A glutamine on the face of a helix lay at the center of the site, where CDR-H2 of an antibody Fv met the target, a MIP18 family-like domain-containing protein from Planctomycetota. All structures and outcomes described here were computed, and none was measured.

Target: MSDETTPQADPTTTPEATQGPDQEDILTALKAVKDPEIGVNIVDLGLIYAVQTREGEVDVEMTLTTPACPAGPQILGEATQVIESLQGVSKANVKLVMSPPWSPDRMSEDARDELGMF

Starting Fv: VH: QVQLPESGPRLVKPSETLSLTCSVSGESISSGGYSWTWIRQHPGKGLEWIGNILRYGITRYSPSLKTRLTISIDTSKNQFYLRLNSATAADTAVYYCARDSWKLDDDGYPHLVIAVWGQGTTVTVSS VL: DIVMTQSPLSLPVTPGEPASISCRSSQSLVDTAGYNKLDWYLQKPGQSPQLLIYLVSNRFSGVPDRFSGSGSGTYFTLKISRVEAEDVGVYYCMQDLQIPYTFGQGTKVEIK

Backbone model:
């Protein structure tokens, strides 16, 4: 996961303006979205590659466990709606990326435990 | 075939709550990737998007209605609901439930598609 | 809110002839990826709306190829190359760039 946002403003030094969720709020919200075949949320599966915020907009790059996942459009659509439901978000741009390829090594320890993997 | 019949009272008095049910048949509302939508059509006018809900209960509301609006879902009954408090004559409309789905464009972004609609139910707000 | 304005509001047509409906938005409908978030719906008499075209120009499944869409930014057009009797009804454009999603006021197409 890339944390390469350019946080040009520290909330403690920025004049009061539009407040929106930070990257951790967005990742927490995305845990509501599950891969329907695996039954594990997309954050714990390691599908979220990048999250950036800018002026009420949120950009997300994410992948799928397989390139031809038939549930892909629905997963990205659910992710979009989840982020757009957050206070301060007017637009979410959730993009499917195929590079780098997903691998099971990206799953969280909790996801591996849930799936019974060693 | 997915069908989305709407039901509820046809006449609502001003200041009372407008309540509608959408009963989904032909598929489980627990299926991933859909959002469940309310849209209304005012007499002699165009369509107005009201809001939608994911199977997880996460909603998006039209800002103009948000303070009076509740959309909820009961996956065990395969239904989702509209409640609009403090009804006025301006709420008189044909109410549709609908199912949103998503298609990816060539760059991998999802685009909303509202391809499945209920038949609509007329609600009149009058004393 | 993004205001969607259609023209004309009433369009009497002769079967076999082309028809054209315009839709103008109060702001650009271009998203971050450069796609215009504009769809077209048809409501036939006594029926619910049905999706015709999504993302400006993509015909939805089962929509005849006499329907086409074009445009960008703030101005969009739906064309019917050869109007048939079954094409009567009210046509709506809709933006889904941002909530609330908004529709045009409708264009009533009828056979004269």
């Amino acid at each position: 996961m890339s944390d390469e946002t350019t946080p040009q403003a520290d909330p403690t030094t920025t004049p009061e303006a539009t407040q929106g969720p930070d990257q951790e709020d967005i990742l927490t919200a995305l845990k509501a979205v599950k891969d329907p075949e695996i039954g594990v949320n997309i954050v714990d599966l390691g599908l979220i590659y990048a999250v950036q915020t800018r002026e009420g907009e949120v950009d997300v790059e994410m992948t799928l466990t397989t390139p031809a996942c038939p549930a892909g459009p629905q997963i990205l659509g659910e992710a979009t709606q989840v982020i757009e439901s957050l206070q301060g978000v007017s637009k979410a741009n959730v993009k499917l990326v195929m590079s780098p390829p997903w691998s099971p090594d990206r799953m969280s320890e909790d996801a591996r435990d849930e799936l019974g993997m060693f | 075939q997915v069908q989305l019949p709407e039901s509820g009272p046809r006449l609502v008095k001003p200041s009372e709550t407008l309540s509608l049910t959408c009963s989904v048949s032909g598929e489980s509302i627990s299926s991933g990737g859909y959002s469940w939508t309310w849209i209304r059509q005012h007499p002699g006018k165009g369509l107005e998007w009201i809001g939608n809900i994911l199977r997880y209960g996460i909603t998006r509301y039209s800002p103009s209605l948000k303070t009076r609006l509740t959309i909820s879902i009961d996956t065990s009954k395969n239904q989702f609901y509209l409640r609009l408090n403090s009804a006025t004559a301006a709420d008189t409309a044909v109410y549709y439930c609908a199912r949103d789905s998503w298609k990816l464009d060539d760059d991998g972004y999802p685009h909303l598609v509202i391809a499945v609609w209920g038949q609509g139910t007329t609600v009149t707000v009058s004393s | 809110d993004i205001v969607m304005t259609q023209s004309p509001l009433s369009l009497p047509v002769t079967p076999g002839e082309p028809a054209s409906i315009s839709c103008r938005s109060s702001q650009s409908l271009v998203d971050t990826a450069g796609y215009n978030k504009l769809d077209w719906y048809l409501q036939k008499p006594g029926q619910s709306p049905q999706l015709l075209i999504y993302l400006v120009s993509n015909r939805f499944s089962g929509v005849p190829d006499r329907f086409s869409g074009s445009g960008s930014g703030t101005y969009f057009t739906l064309k019917i190359s050869r109007v048939e009797a079954e094409d009567v009804g009210v046509y709506y454009c809709m933006q889904d760039l941002q909530i609330p999603y908004t529709f045009g006021q409708g264009t009533k197409v009828e056979i004269k």

Numbering is sequential along each chain. H: and L: mark the antibody's heavy and light chains, and unprefixed residues belong to the target. That glutamine, Gln81, shared its helical face with Glu78 and Glu84, while CDR-H3 reached from Pro73 to the strand carrying Asn93 through Leu96. Each design was made from, and compared with, the best sequence so far, called the parent sequence.

## Design 1

H:Gly33 to Leu in CDR-H1 was combined with H:Leu104 to Asn in CDR-H3. The glycine's backbone had hydrogen-bonded to Glu78, and the leucine had rested against Pro73 and Leu76. The pair was predicted to be deleterious. H:Leu33 lost the bond and only grazed Gln74, while H:Asn104, a polar residue on a nonpolar patch, kept Pro73 alone. Either loss could have been responsible.

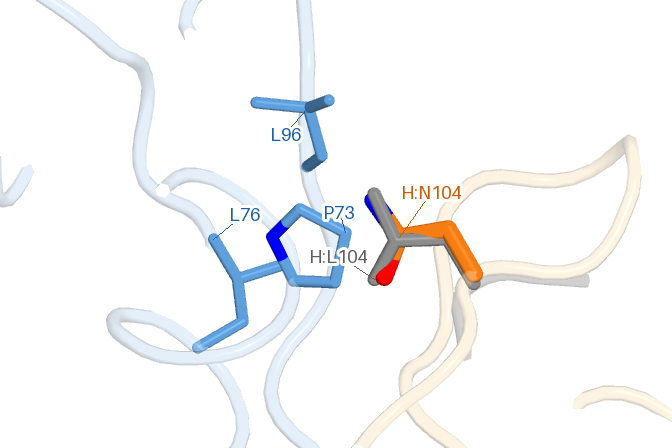
H:Leu104 to Asn beside Pro73, Leu76 and Leu96, with the old side chain in gray, the new in orange and target residues in blue. Only one of the repeated predictions is pictured each time, with dashes for its possible hydrogen bonds; the text follows the consensus of the predictions, so the two can differ.

## Design 2

H:Tyr109, which lay along Asn93, Val94 and Lys95, was changed to His. The predicted effect was deleterious. Histidine reached only Lys95, although L:Thr32 gained packing against Asn93. The smaller ring probably covered too little of the strand.

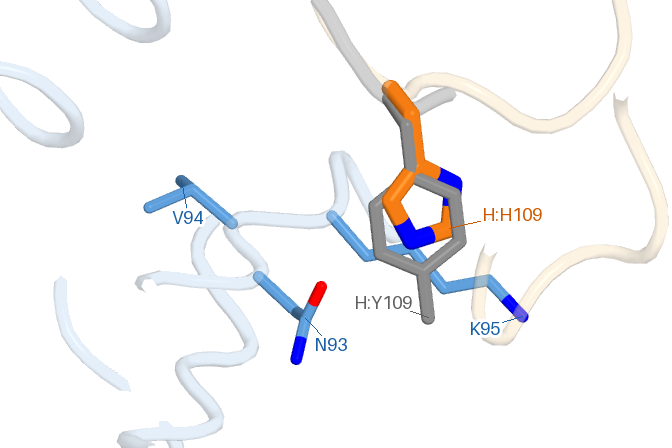
H:Tyr109 to His beside Asn93, Val94 and Lys95.

## Design 3

The substitution H:Ser101 to Asp altered a CDR-H3 residue with no steady target contact. It was predicted to be beneficial and entered the parent sequence. The aspartate made no steady contact either, but H:Arg55 gained a salt bridge with Glu78. Any benefit was presumably indirect, perhaps through the positioning of the loops.

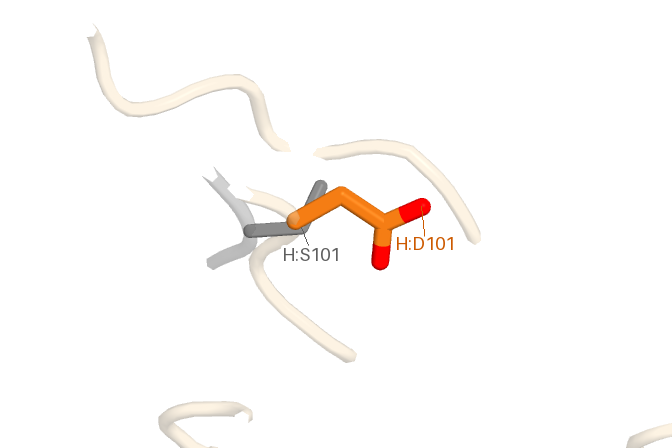
H:Ser101 to Asp, with no target residue near enough to draw.

## Design 4

H:Leu54 to Phe in CDR-H2 accompanied L:Ala33 to Ser in CDR-L1. In the parent sequence, the leucine touched Gln81 and the alanine had no steady partner. Together they were predicted to be beneficial, and both were carried forward. H:Phe54 spanned Glu78 and Gln81, while L:Ser33 made no steady contact. Broader coverage of the helix may have helped, but neither substitution was tested alone.

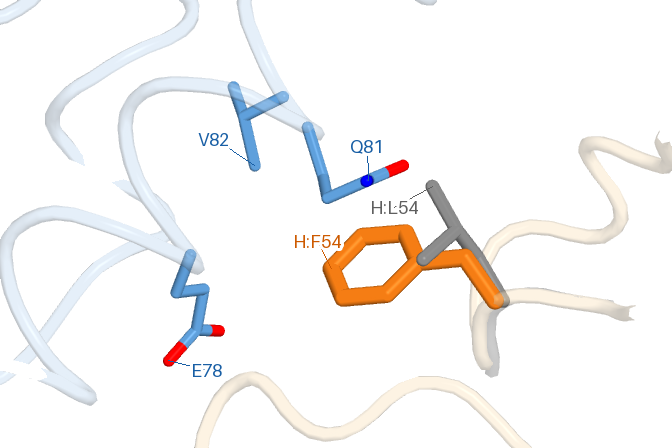
H:Leu54 to Phe beside Glu78, Gln81 and Val82, with the old binder superposed on the new pose.

## Design 5

This design paired H:Tyr34 to Gly with H:Pro110 to Leu. The CDR-H1 tyrosine had leaned on Gln74, and the CDR-H3 proline on Leu76 and Gly77. A strongly deleterious effect was predicted. The binder shifted on the target: H:Gly34 had no steady contact, H:Leu110 kept only Leu76, and H:Tyr109 left Asn93 and Val94. Both substitutions may have loosened their loops, since glycine adds backbone freedom and proline restricts it.

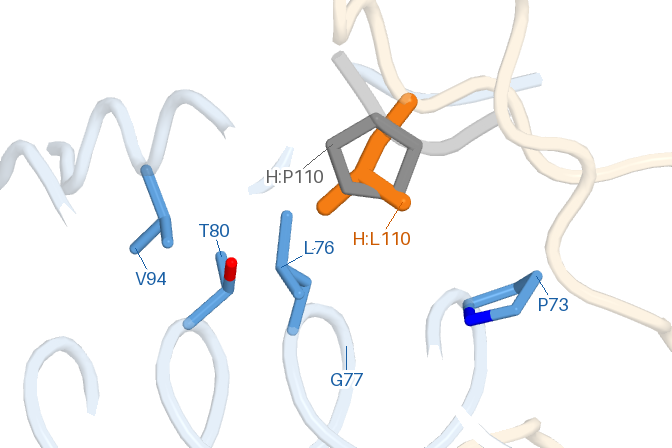
H:Pro110 to Leu among Pro73, Leu76, Gly77, Thr80 and Val94.

## Design 6

H:Phe54 to Leu, a reversion, was made alongside H:Tyr56 to Met. The phenylalanine had covered Glu78 and Gln81, and the tyrosine by then lay against Val82. The combination was predicted to be beneficial and became the parent sequence. H:Leu54 kept both contacts, and H:Met56 settled against Ala32 and Glu78. H:Asn52 and H:Arg60 gained hydrogen bonds to Gln81, although H:Ile58 left Ser85. The less bulky pair may have let CDR-H2 sit more closely on the helix.

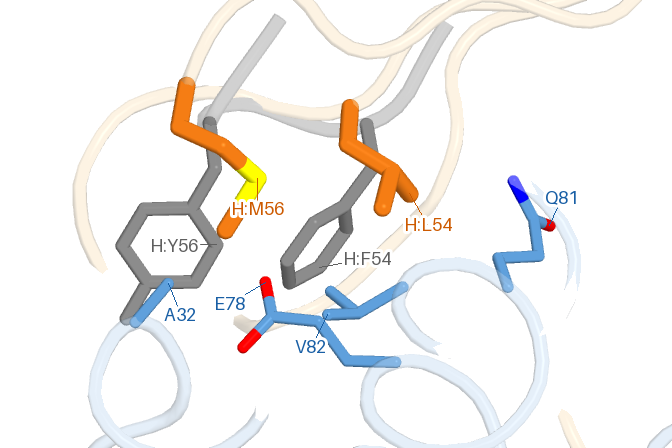
H:Tyr56 to Met and H:Phe54 to Leu beside Ala32, Glu78, Gln81 and Val82, with the old binder superposed on the new pose.

## Design 7

The substitutions were H:Tyr34 to His and H:Tyr109 to Asn, at residues touching Gln74 and the Asn93 to Lys95 stretch, respectively. The prediction was strongly deleterious. H:His34 lost Gln74, and H:Asn109 retained only Lys95 while adding a hydrogen bond to the Leu96 backbone. H:Met56 also left Ala32 and Glu78. New contacts here and elsewhere apparently could not replace the broad surfaces of the tyrosines.

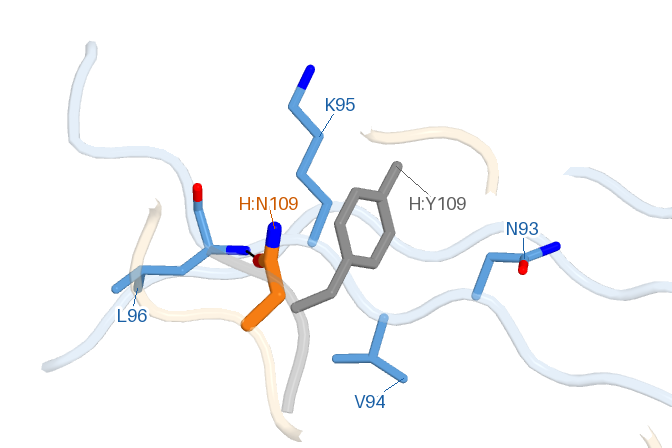
H:Tyr109 to Asn beside Asn93, Val94, Lys95 and Leu96.

## Design 8

H:Arg55 to Phe replaced a CDR-H2 residue that formed a salt bridge with Glu78 and a hydrogen bond to the Ala32 backbone. This was predicted to be deleterious. Phenylalanine merely brushed Glu78, and H:Trp102 lost its backbone hydrogen bond to Gln74. A ring with neither charge nor hydrogen-bond donors was probably a poor match for these polar partners.

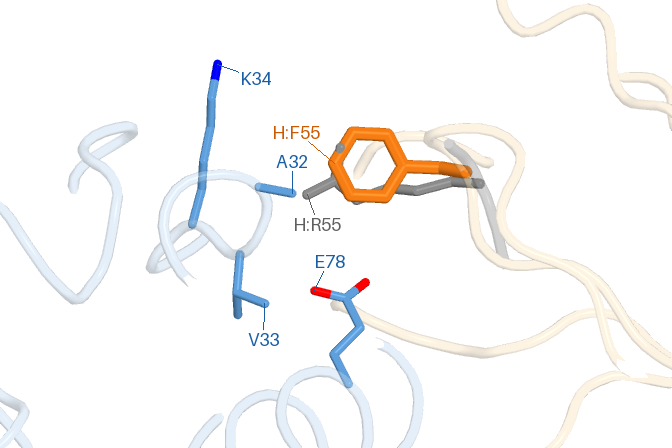
H:Arg55 to Phe near Ala32, Val33, Lys34 and Glu78.

## Design 9

H:Asn52 to Trp was introduced with H:Arg60 to His. Both original residues had hydrogen-bonded to Gln81, and the arginine had also lain against it and formed a salt bridge with Glu84. The design was predicted to be deleterious. H:Trp52 touched Gln81 and H:His60 touched Glu84, but the hydrogen bonds and salt bridge were gone. Simple packing seemed an inadequate replacement for polar pairing.

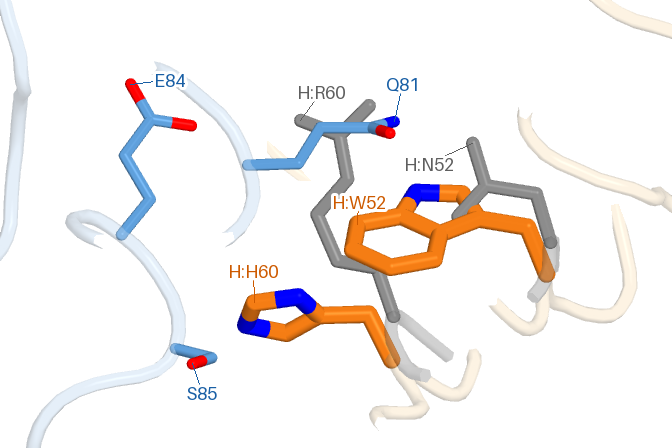
H:Arg60 to His and H:Asn52 to Trp beside Gln81, Glu84 and Ser85.

## Design 10

H:Ser31 to Asn was combined with H:Gly108 to Asp. The serine had no steady contact, whereas the glycine formed a backbone-to-backbone hydrogen bond with Leu96. The predicted outcome was deleterious. H:Asn31 found no steady partner, and H:Asp108 kept the bond and added packing against Leu96. H:Asp107 gained a backbone hydrogen bond to Lys95, but H:Leu104 lost Leu76. These mixed changes did not clearly explain the result.

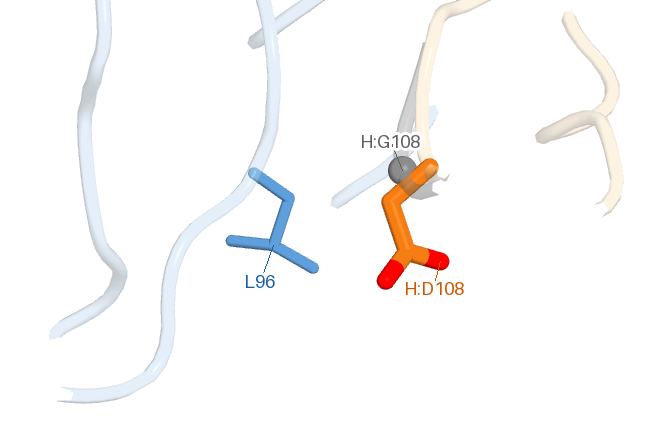
H:Gly108 to Asp beside Leu96.

## Design 11

H:Ser35, a CDR-H1 residue hydrogen-bonded to Gln81, was changed to Ile. This single substitution was predicted to be strongly deleterious. Isoleucine made only marginal contact with Gln81, and the H:Trp102 backbone bond to Gln74 disappeared. The position likely needed a small hydroxyl-bearing side chain, and the branched hydrocarbon may also have crowded its neighbors.

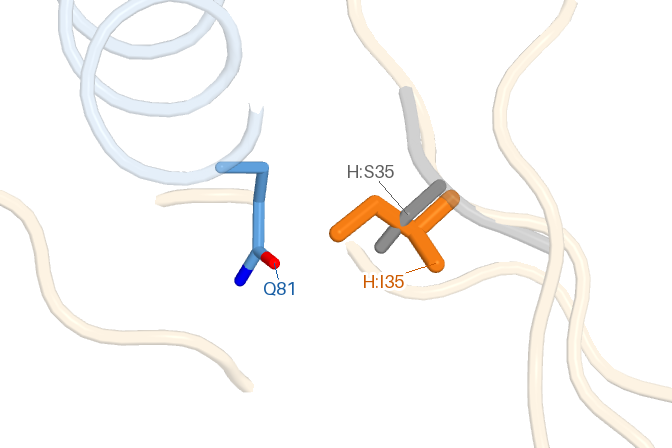
H:Ser35 to Ile beside Gln81.

## Design 12

H:Leu104 to Tyr and H:Pro110 to Tyr were made together. The leucine had nestled against Pro73, Leu76 and Leu96, and the proline against Leu76 and Gly77. Their predicted effect was strongly deleterious. H:Tyr104 lost Leu96, and H:Tyr110 exchanged Leu76 for Thr80. The H:Gly108 bond to Leu96 broke, H:Tyr34 and H:Trp102 lost interactions with Gln74, and L:Lys37 approached the like-charged Lys91. The rings were probably too large for this patch.

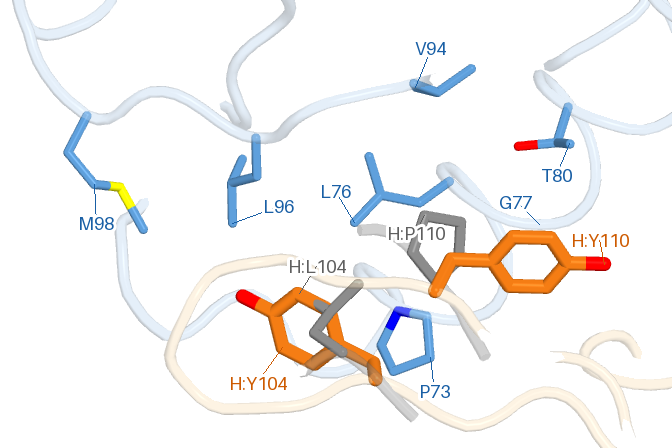
H:Leu104 to Tyr and H:Pro110 to Tyr among Pro73, Leu76, Gly77, Thr80, Val94, Leu96 and Met98.

## Design 13

H:Tyr109 to Gly and H:Pro110 to Asp changed adjacent residues, the first lying along Asn93 to Lys95 and the second against Leu76 and Gly77. The pair was predicted to be strongly deleterious. H:Gly109 had no steady contact, whereas H:Asp110 kept the proline's partners and hydrogen-bonded to Thr80. H:Tyr34 and H:Met56 lost their contacts too. Lost strand coverage and a more flexible loop plausibly outweighed the new interactions.

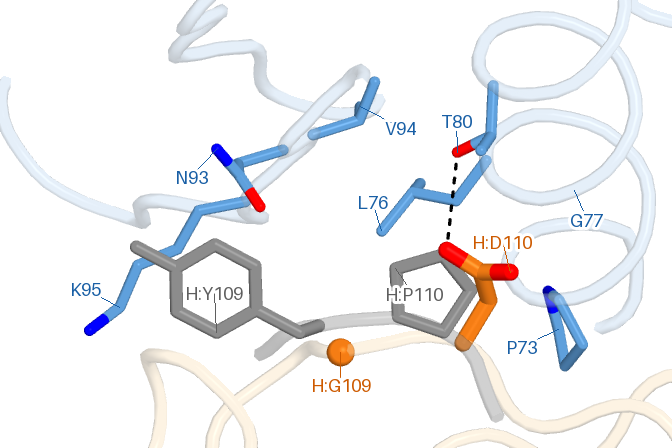
H:Pro110 to Asp and H:Tyr109 to Gly among Pro73, Leu76, Gly77, Thr80, Asn93, Val94 and Lys95.

## Design 14

H:Gly32 to Asp was paired with H:Pro110 to Tyr. The glycine had grazed Gln74, and the proline had touched Leu76 and Gly77. A strongly deleterious outcome was predicted. H:Asp32 pressed against Gln74 and H:Tyr110 kept the proline's partners, yet H:Tyr34 left Gln74, H:Trp102 lost its bond to it, and H:Met56 left Ala32. Either larger side chain could have displaced the surrounding loops.

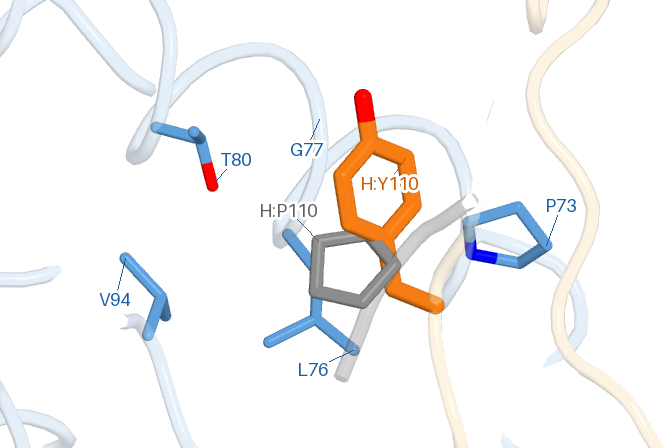
H:Pro110 to Tyr among Pro73, Leu76, Gly77, Thr80 and Val94.

## What the predictions favored

Design 6 was the best overall, predicted to be far better than the starting Fv, with a confidently modelled interface. It carried H:Tyr56 to Met, H:Ser101 to Asp and L:Ala33 to Ser.

Final Fv: VH: QVQLPESGPRLVKPSETLSLTCSVSGESISSGGYSWTWIRQHPGKGLEWIGNILRMGITRYSPSLKTRLTISIDTSKNQFYLRLNSATAADTAVYYCARDDWKLDDDGYPHLVIAVWGQGTTVTVSS VL: DIVMTQSPLSLPVTPGEPASISCRSSQSLVDTSGYNKLDWYLQKPGQSPQLLIYLVSNRFSGVPDRFSGSGSGTYFTLKISRVEAEDVGVYYCMQDLQIPYTFGQGTKVEIK

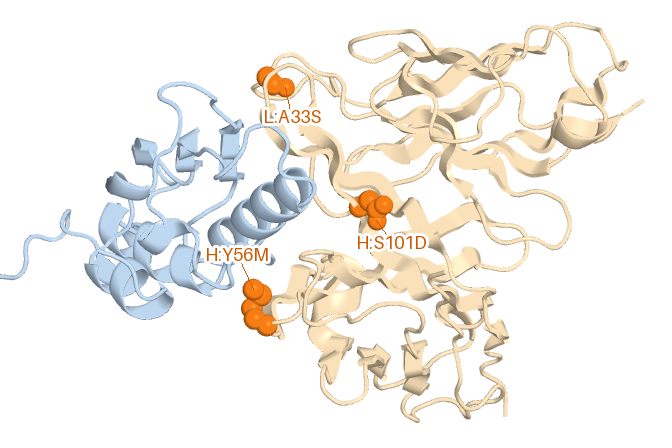
The final complex, with the target in pale blue, the binder in pale orange and side chains differing from the start as orange spheres.

On the helix, the predictions favored hydrogen-bonding side chains around Gln81 (H:Ser35, H:Asn52 and H:Arg60) and positive charges opposite Glu78 and Glu84 (H:Arg55 and H:Arg60). Medium-sized nonpolar residues, H:Leu54, H:Met56 and H:Ile58, suited the surface between them, while H:Tyr34 and H:Trp102 covered Gln74. Around Leu76 and the strand, the favored arrangement was aliphatic H:Leu104, compact H:Pro110, a broad ring at H:Tyr109 and a backbone bond from H:Gly108 to Leu96, with L:Thr32 bonded to Asn93.

The predictions argued against replacing the polar partners of Gln81 and Glu78 with hydrophobic bulk, shrinking H:Tyr109, or crowding the Leu76 patch with large rings. Designs that replaced H:Tyr34 or H:Pro110 were all predicted to be strongly deleterious, although neither residue was ever changed alone.